Client: The target is a bacterial transcription regulator PadR N-terminal domain-containing protein: MSILSKQEELILLAVWRLHDEAYGVKIRKYLIEVTGCDISIGGIYVPLDRLVRKEFLQAYQGEPTPERGGMSKRYYKLTSEGVEALQEARRVHETLWEGLPQPSFSSG

The starting antibody Fv, with heavy (HC) and light (LC) chains each numbered sequentially, is: VH: EVQLVQSGAEVKKPGESLKISCKGSGYTFRSNTLGWVRQMPGKGLEWMGLIYPDSGKTEYSPSFQGQVTISADKSITTAYLQWSSLKASDTAMYYCARYREDYLFALDSWGQGTLVTVSS VL: DIVMTQTPLSSPVTLGQPASISCRSSQSLQVREDRAFLSWLQQRPGQPPRLLIYEGSNRFSGVPDRFSGSGAGTDFTLKISRVEAEDVGVYYCMQSRDTPATFGGGTKVEIK

This is the structural model for those sequences.
């Protein structure tokens, strides 16, 4: 019963949003755009690798043509376990947000 | 065969503008990140920045932000490095190089280099 | 910025003898136990750099097996098991974990 880190949750959601275009460069670009935060290359690829090892993502090679020097790209897709982890994270967030009292701030 | 062919050597005076080119072939240019690297005479390698040719988005080293412009024309598979006003300190060899995302962003293919000489 | 510190600065070597070059980073470059954001480049005199080793330990296509990379985390080594005349040049480590990408200061390998 592990709780996804915020970083892991954002990456899983980005992979889900991007569908068949979910490779590291696009995932990083999307998350920088949405969050407004600068995210390093390591800040994307380290958790991507971890999520594949946790079996929340599956990696696959996109197709280069063998006759040209085109490169394959490493794409990612959610597994059923990844979707379930996101749904549990959402349930926990909904519970924590429910019924929050209005905050009180000191005027200074 | 992957090739990065750069424009020829340039001899310029301070204050002049310059745009040098790097033409990629043998791979899908627009979907592969390309970087620029400076080597001053007798010195090591310095990363200047990169471009994602499909979107045109760039990232610059803080040392080069505002000093140069990186651009690309994906229709002719060419990237550019450009100065609006050269300084004598811009005298260097300039390389373009292709990133391998699948090799954790190693630079696997390098252009032959463009020597830029800026002197009065 | 990730600082890359390379030693030695110069490595004069007798033909056929080994050479060893060290590179240390100011932050971990590790993705997992066998993958790191570390590559090694060779620059022969008058030539552009060429890739030798990627991901810390993988030889790039066409690179002779006398070149090997090892290390993890912040400490990496390039070894040349038997130096040949064509190995003369400057060797650089490079990190690609963060932008700006950064290089070590270079190690000049020369025949004594």
């Amino acid at each position: 019963m592990s709780i996804l880190s915020k970083q892991e949750e954002l990456i899983l959601l980005a992979v889900w949003r991007l569908h068949d275009e979910a490779y590291g460069v696009k995932i990083r670009k999307y998350l920088i755009e949405v969050t407004g935060c600068d995210i390093s290359i390591g800040g994307i690829y380290v958790p991507l690798d971890r999520l594949v090892r946790k079996e929340f993502l599956q990696a696959y090679q996109g197709e280069p043509t063998p006759e040209r020097g085109g490169m394959s790209k490493r794409y990612y897709k959610l597994t059923s376990e990844g979707v379930e982890a996101l749904q549990e994270a959402r349930r926990v967030h909904e519970t924590l947000w429910e019924g929050l009292p209005q905050p009180s701030f000191s005027s200074g | 065969e992957v090739q990065l062919v750069q424009s020829g050597a340039e001899v310029k005076k301070p204050g002049e503008s310059l745009k040098i080119s790097c033409k990629g072939s043998g791979y899908t240019f627009r979907s592969n990140t390309l970087g620029w690297v400076r080597q001053m005479p007798g010195k090591g390698l310095e990363w200047m920045g990169l471009i994602y040719p499909d979107s045109g988005k760039t990232e610059y080293s803080p040392s080069f932000q505002g000093q140069v412009t990186i651009s690309a024309d994906k229709s002719i598979t060419t990237a550019y490095l450009q100065w609006s006003s050269l300084k004598a300190s811009d005298t260097a060899m300039y390389y373009c190089a292709r990133y391998r995302e699948d090799y954790l962003f190693a630079l696997d293919s390098w252009g032959q280099g463009t020597l830029v000489t800026v002197s009065s | 910025d990730i600082v890359m510190t390379q030693t030695p600065l110069s490595s004069p070597v007798t033909l056929g003898q080994p050479a060893s070059i060290s590179c240390r980073s100011s932050q971990s470059l590790q993705v997992r136990e066998d993958r790191a954001f570390l590559s090694w480049l060779q620059q022969r005199p008058g030539q552009p750099p060429r890739l030798l080793i990627y991901e810390g330990s993988n030889r790039f296509s066409g690179v002779p097996d006398r070149f090997s990379g090892s290390g993890a985390g912040t400490d990496f080594t390039l070894k040349i098991s038997r130096v040949e005349a064509e190995d003369v040049g400057v060797y650089y480590c490079m990190q690609s974990r963060d932008t700006p990408a950064t290089f070590g200061g270079g190690t000049k390998v020369e025949i004594k």

Consultant: All structures and binding outcomes here come from computation, not measurement.

Client: What does the first trial, R to K at HC position 98, do?

Consultant: It is computed to be strongly unfavorable. The arginine rests against target M71, and with lysine no reliable complex is predicted, so positive charge alone seems insufficient.

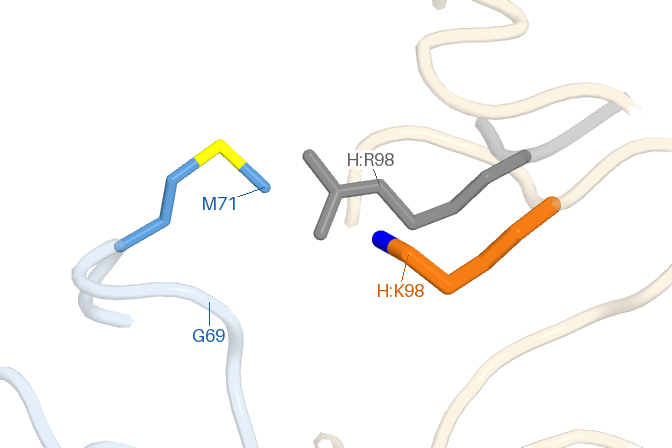
HC R to K at position 98 near target G69 and M71, with the old side chain gray, the new orange and target residues blue. These views use one predicted model apiece and draw its polar contacts as dashes; the description keeps to bonds found in a majority of the models.

Client: And G to H at HC position 26, with E to Q at HC position 59?

Consultant: This pair is computed to be very unfavorable, leaving the binder's placement uncertain. HC G26 only grazes target G69, while HC E59 forms a salt bridge with target R28. Losing that bridge may matter, but neither replacement is isolated.

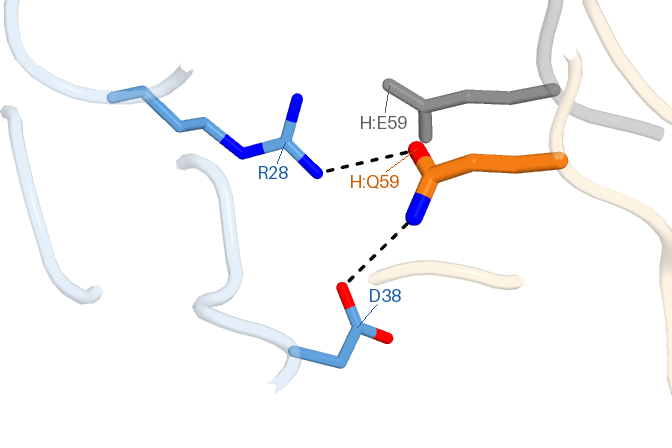
HC E to Q at position 59, with target R28 and D38.

Client: What about G to T at HC position 26 alone?

Consultant: That is computed to be about neutral. The faint contact with target G69 disappears and looks dispensable. The starting design remains the parent, the best so far.

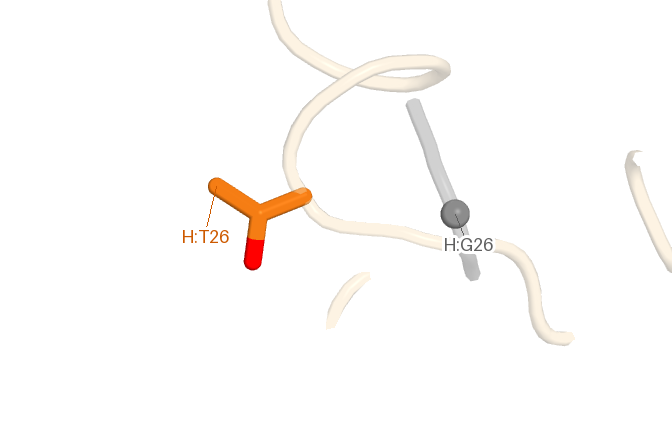
HC G to T at position 26, with the old binder overlaid on the new pose.

Client: R to T at HC position 30, with R to S at LC position 32?

Consultant: Together they are computed to be favorable, and both enter the parent. Neither residue at HC 30 steadily contacts the target. LC 32 gives up a salt bridge with target D49, yet HC S31 now meets target R68, while target K29 gains packing from HC Y52 and a salt bridge from HC D54. Those gains may outweigh the loss.

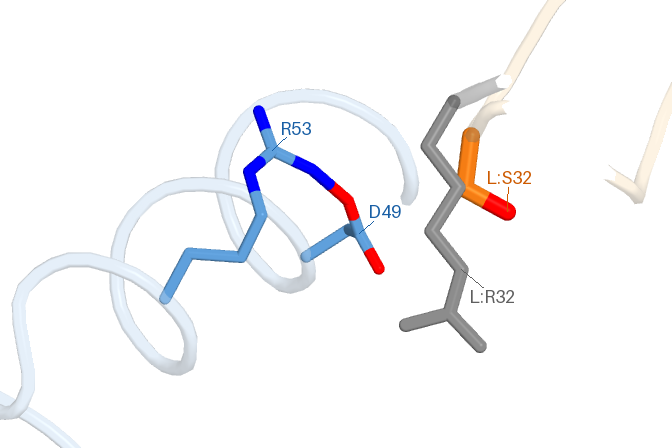
LC R to S at position 32, with target D49 and R53.

Client: Next, R to N at HC position 100 and S to R at LC position 96?

Consultant: The trial is computed to be unfavorable. LC R96 leans on target I41, but HC N100 largely loses target M71, and HC E101 loses hydrogen bonds to target Y45 and the V25 backbone.

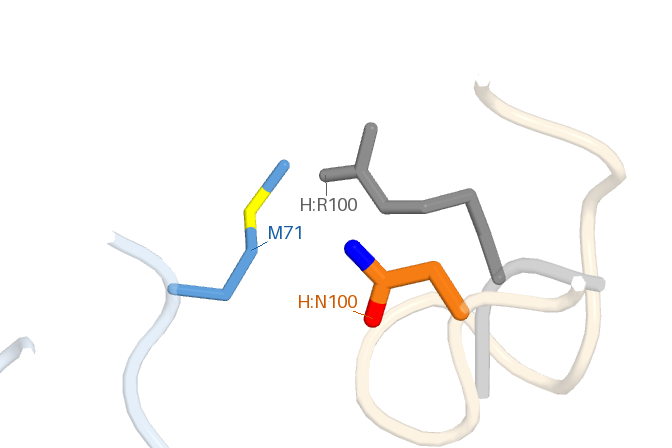
HC R to N at position 100, with target M71.

Client: How do K to D at HC position 57 and E to P at HC position 101 fare?

Consultant: They are computed to be unfavorable. HC D57 gains a salt bridge with target K29. Proline still touches target V25 but lacks glutamate's hydrogen bonds and its salt bridge with target K73, probably the greater cost.

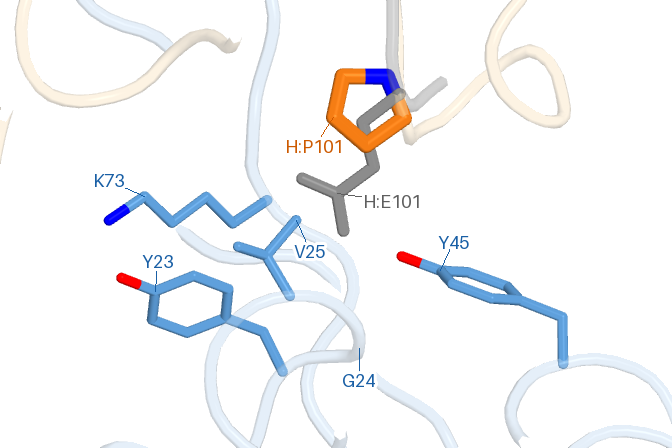
HC E to P at position 101, with target V25, Y45 and K73.

Client: R to K at HC position 100, plus S to K at LC position 32?

Consultant: That combination is computed to be strongly unfavorable. LC K32 lies against target D49, but HC K100 hardly reaches target M71, and HC S31 loses target R68. Either lysine could be responsible.

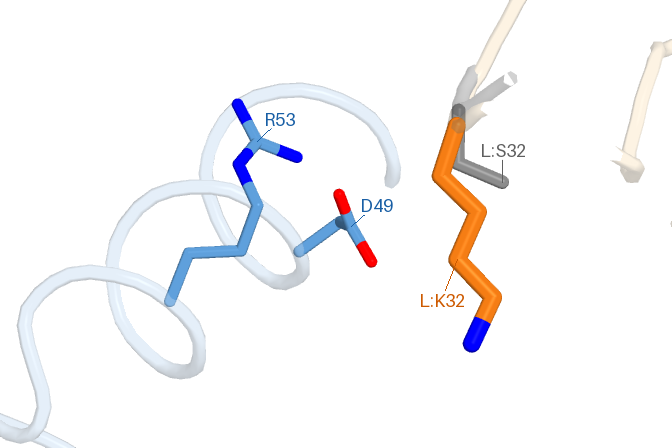
LC S to K at position 32, with target D49 and R53.

Client: What of E to Q at HC position 101 with F to H at LC position 37?

Consultant: It is computed to be highly unfavorable, with no dependable pose. Glutamine lacks the charge that pairs with target K73, and histidine is more polar than the phenylalanine covering target I41, G42 and Y45. Both may contribute.

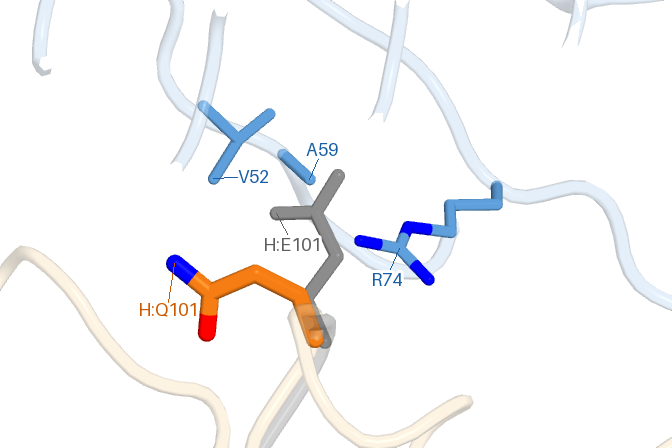
HC E to Q at position 101, with the old binder overlaid on the new pose beside target V52, A59 and R74.

Client: And R to Y at HC position 100 with F to V at LC position 37?

Consultant: The result is computed to be unfavorable. Tyrosine adds hydrogen bonds to the backbone of target M71 and S72, but the small valine loses target I41, G42 and Y45. The binder shifts, and HC E101 loses its bridge to target K73.

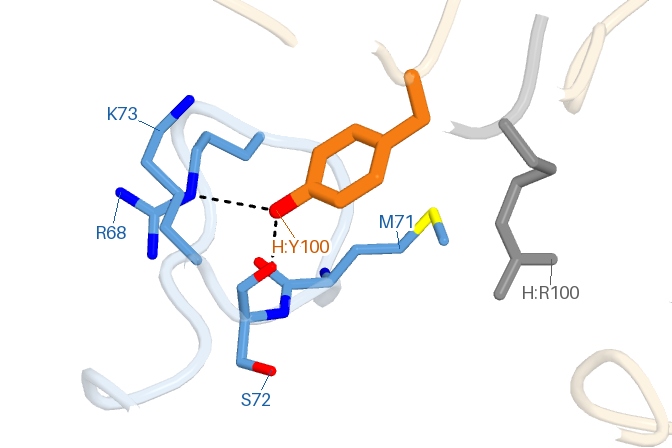
HC R to Y at position 100, with target R68, M71, S72 and K73.

Client: E to Q at HC position 59, alongside F to L at HC position 105?

Consultant: These are computed to be very unfavorable. The salt bridge to target R28 goes, and where phenylalanine spans target V25, I41 and Y45, leucine keeps only I41. HC E101 also loses its bridge to target K73.

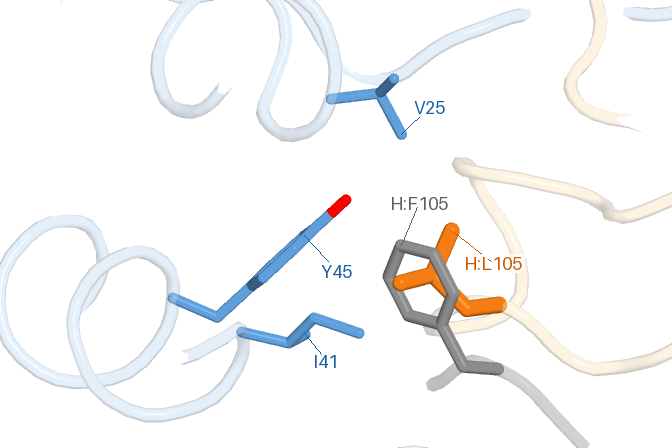
HC F to L at position 105, with target V25, I41 and Y45.

Client: How about R to T at HC position 100 and R to L at LC position 97?

Consultant: By a wide margin, that is computed to be unfavorable. Threonine maintains contact with target M71, but LC 97 loses its backbone hydrogen bonds with target I41 and G42, suggesting a less well seated loop.

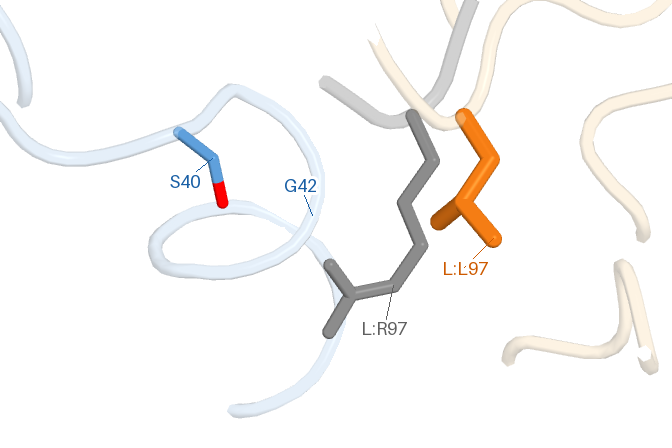
LC R to L at position 97, with target S40 and G42.

Client: Y to H at HC position 52, by itself?

Consultant: This replacement is computed to be unfavorable. Tyrosine sits against target V25 and K29 and hydrogen-bonds to R28. Histidine merely brushes target R28, apparently too short for either job.

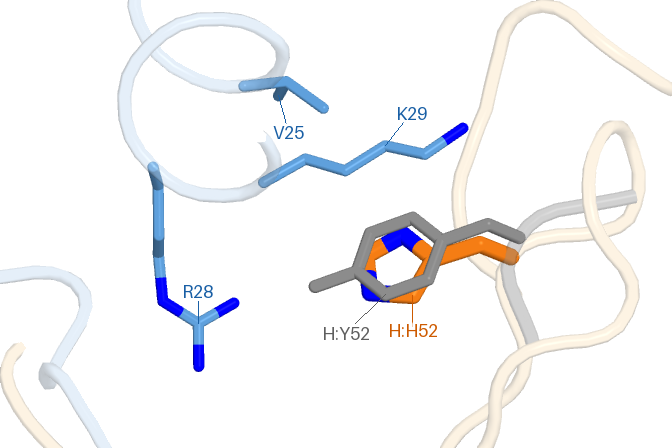
HC Y to H at position 52, with target V25, R28 and K29.

Client: What does R to F at LC position 97 do?

Consultant: It is computed to be favorable and joins the parent. Like arginine, phenylalanine rests on target G42 and pairs its backbone with target I41 and G42. Hydrogen bonds from HC E101 to target V25 and LC D98 to target S40 disappear, so the contacts don't explain the gain.

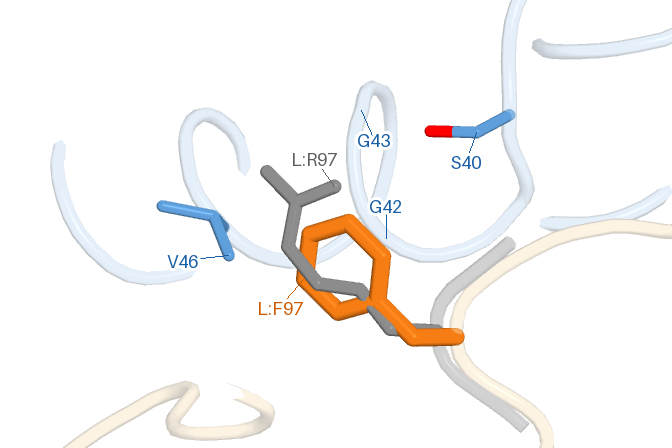
LC R to F at position 97, with target S40, G42, G43 and V46.

Client: And S to D at HC position 55?

Consultant: Aspartate is computed to be favorable and is carried forward. Serine scarcely reaches target K29, whereas aspartate forms a salt bridge with it. Another negative charge beside HC D54 plausibly suits that lysine.

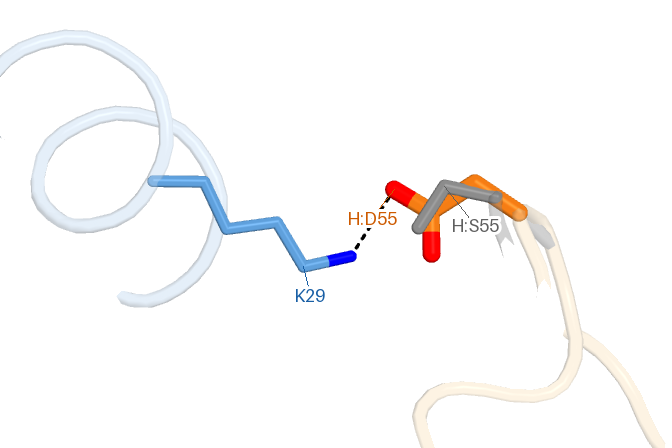
HC S to D at position 55, with target K29.

Client: F to L at LC position 97?

Consultant: Against the parent, it is computed to be unfavorable. The backbone hydrogen bonds survive, but packing against target G42 is lost. A flat ring may cover that glycine better than branched leucine does.

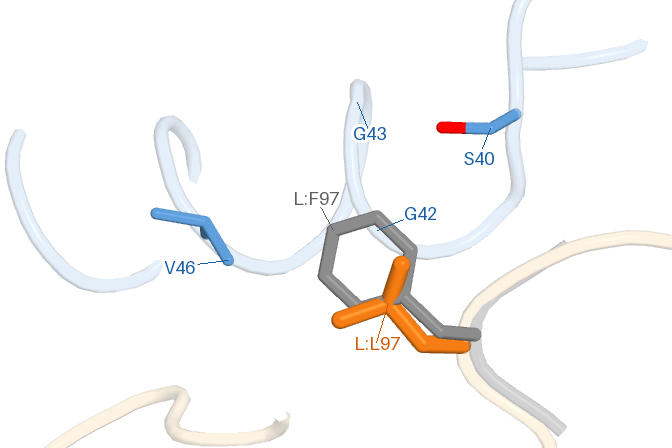
LC F to L at position 97, with target S40, G42, G43 and V46.

Client: What about Y to F at HC position 52 with R to M at HC position 100?

Consultant: The pair is computed to be unfavorable. Methionine contacts target M71 more fully, but HC F52 lacks the hydroxyl for bonding to target R28. The binder moves, and HC F105 loses target V25 and I41.

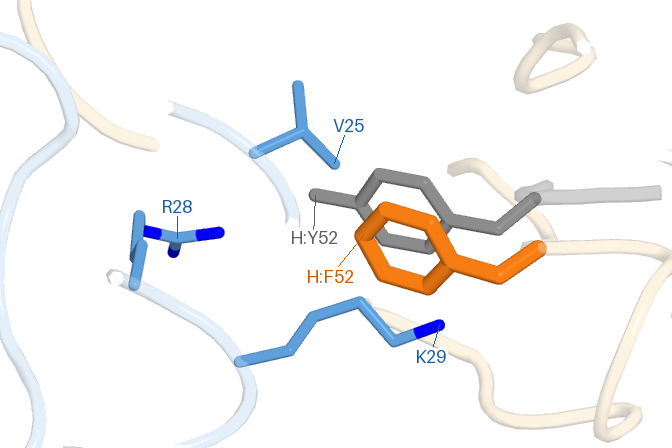
HC Y to F at position 52, with target V25, R28 and K29.

Client: F to Q at LC position 37?

Consultant: Glutamine is computed to be unfavorable. It hydrogen-bonds to the backbone of target G42, which apparently cannot make up for the ring's packing across target I41, G42 and Y45.

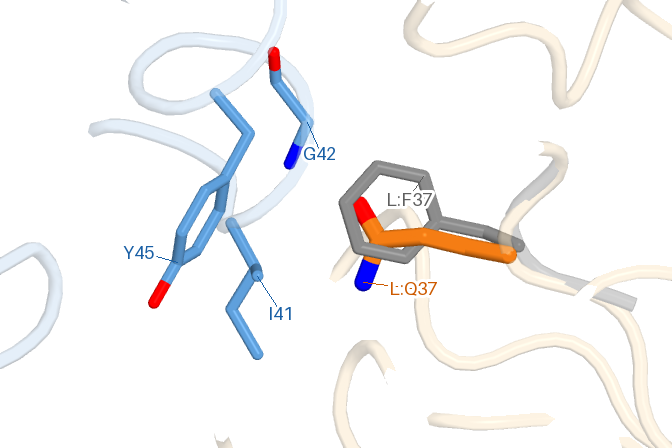
LC F to Q at position 37, with target I41, G42 and Y45.

Client: And F to Y at LC position 97?

Consultant: It is computed to be roughly neutral, so the parent stands. Tyrosine preserves the backbone hydrogen bonds and the packing against target G42, suggesting either ring serves.

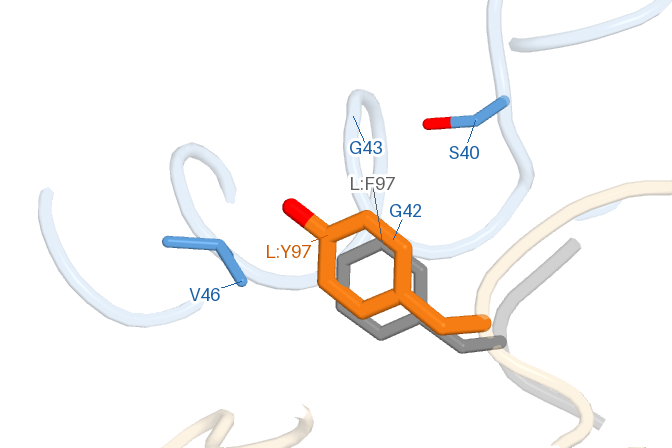
LC F to Y at position 97, with target S40, G42, G43 and V46.

Client: Which design is best overall?

Consultant: The one carrying R to T at HC position 30, S to D at HC position 55, R to S at LC position 32 and R to F at LC position 97. It is computed to be far more favorable than the start, with moderate confidence in its interface.

Its sequence is: VH: EVQLVQSGAEVKKPGESLKISCKGSGYTFTSNTLGWVRQMPGKGLEWMGLIYPDDGKTEYSPSFQGQVTISADKSITTAYLQWSSLKASDTAMYYCARYREDYLFALDSWGQGTLVTVSS VL: DIVMTQTPLSSPVTLGQPASISCRSSQSLQVSEDRAFLSWLQQRPGQPPRLLIYEGSNRFSGVPDRFSGSGAGTDFTLKISRVEAEDVGVYYCMQSFDTPATFGGGTKVEIK

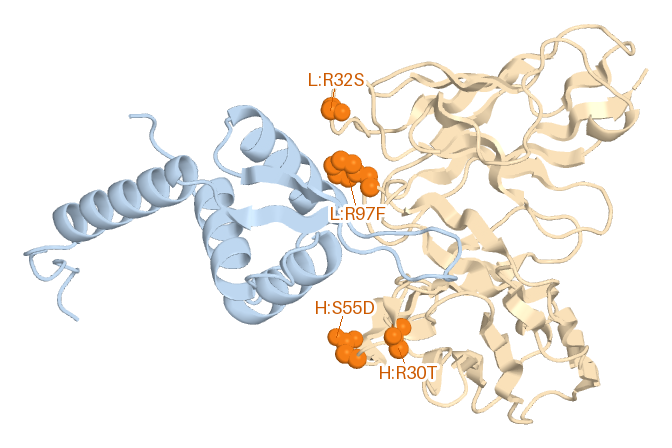
The final complex, with the target pale blue, the binder pale orange and side chains differing from the start as orange spheres.

Client: So what does this target want from a binder?

Consultant: The predictions favor aromatic rings over the patch formed by target V25, I41, G42 and Y45: phenylalanine at HC 105 and LC 37, and phenylalanine or tyrosine at LC 97, whose backbone pairs with the target's. Tyrosine at HC 52 adds packing and a hydrogen bond to target R28.

They also favor acidic partners for the target's basic residues: HC D54 and D55 for target K29, HC E59 for target R28, and HC E101 for target K73. HC T30 and LC S32 are favored as a pair, even without a salt bridge to target D49.

They argue against smaller or more polar substitutes for the rings at HC 52, HC 105 and LC 37, against leucine at LC 97, and against lysine for HC R98. Neutralizing HC E59 or E101 and replacing HC R100 also look costly, though that evidence, like that for HC F105, comes only from paired replacements.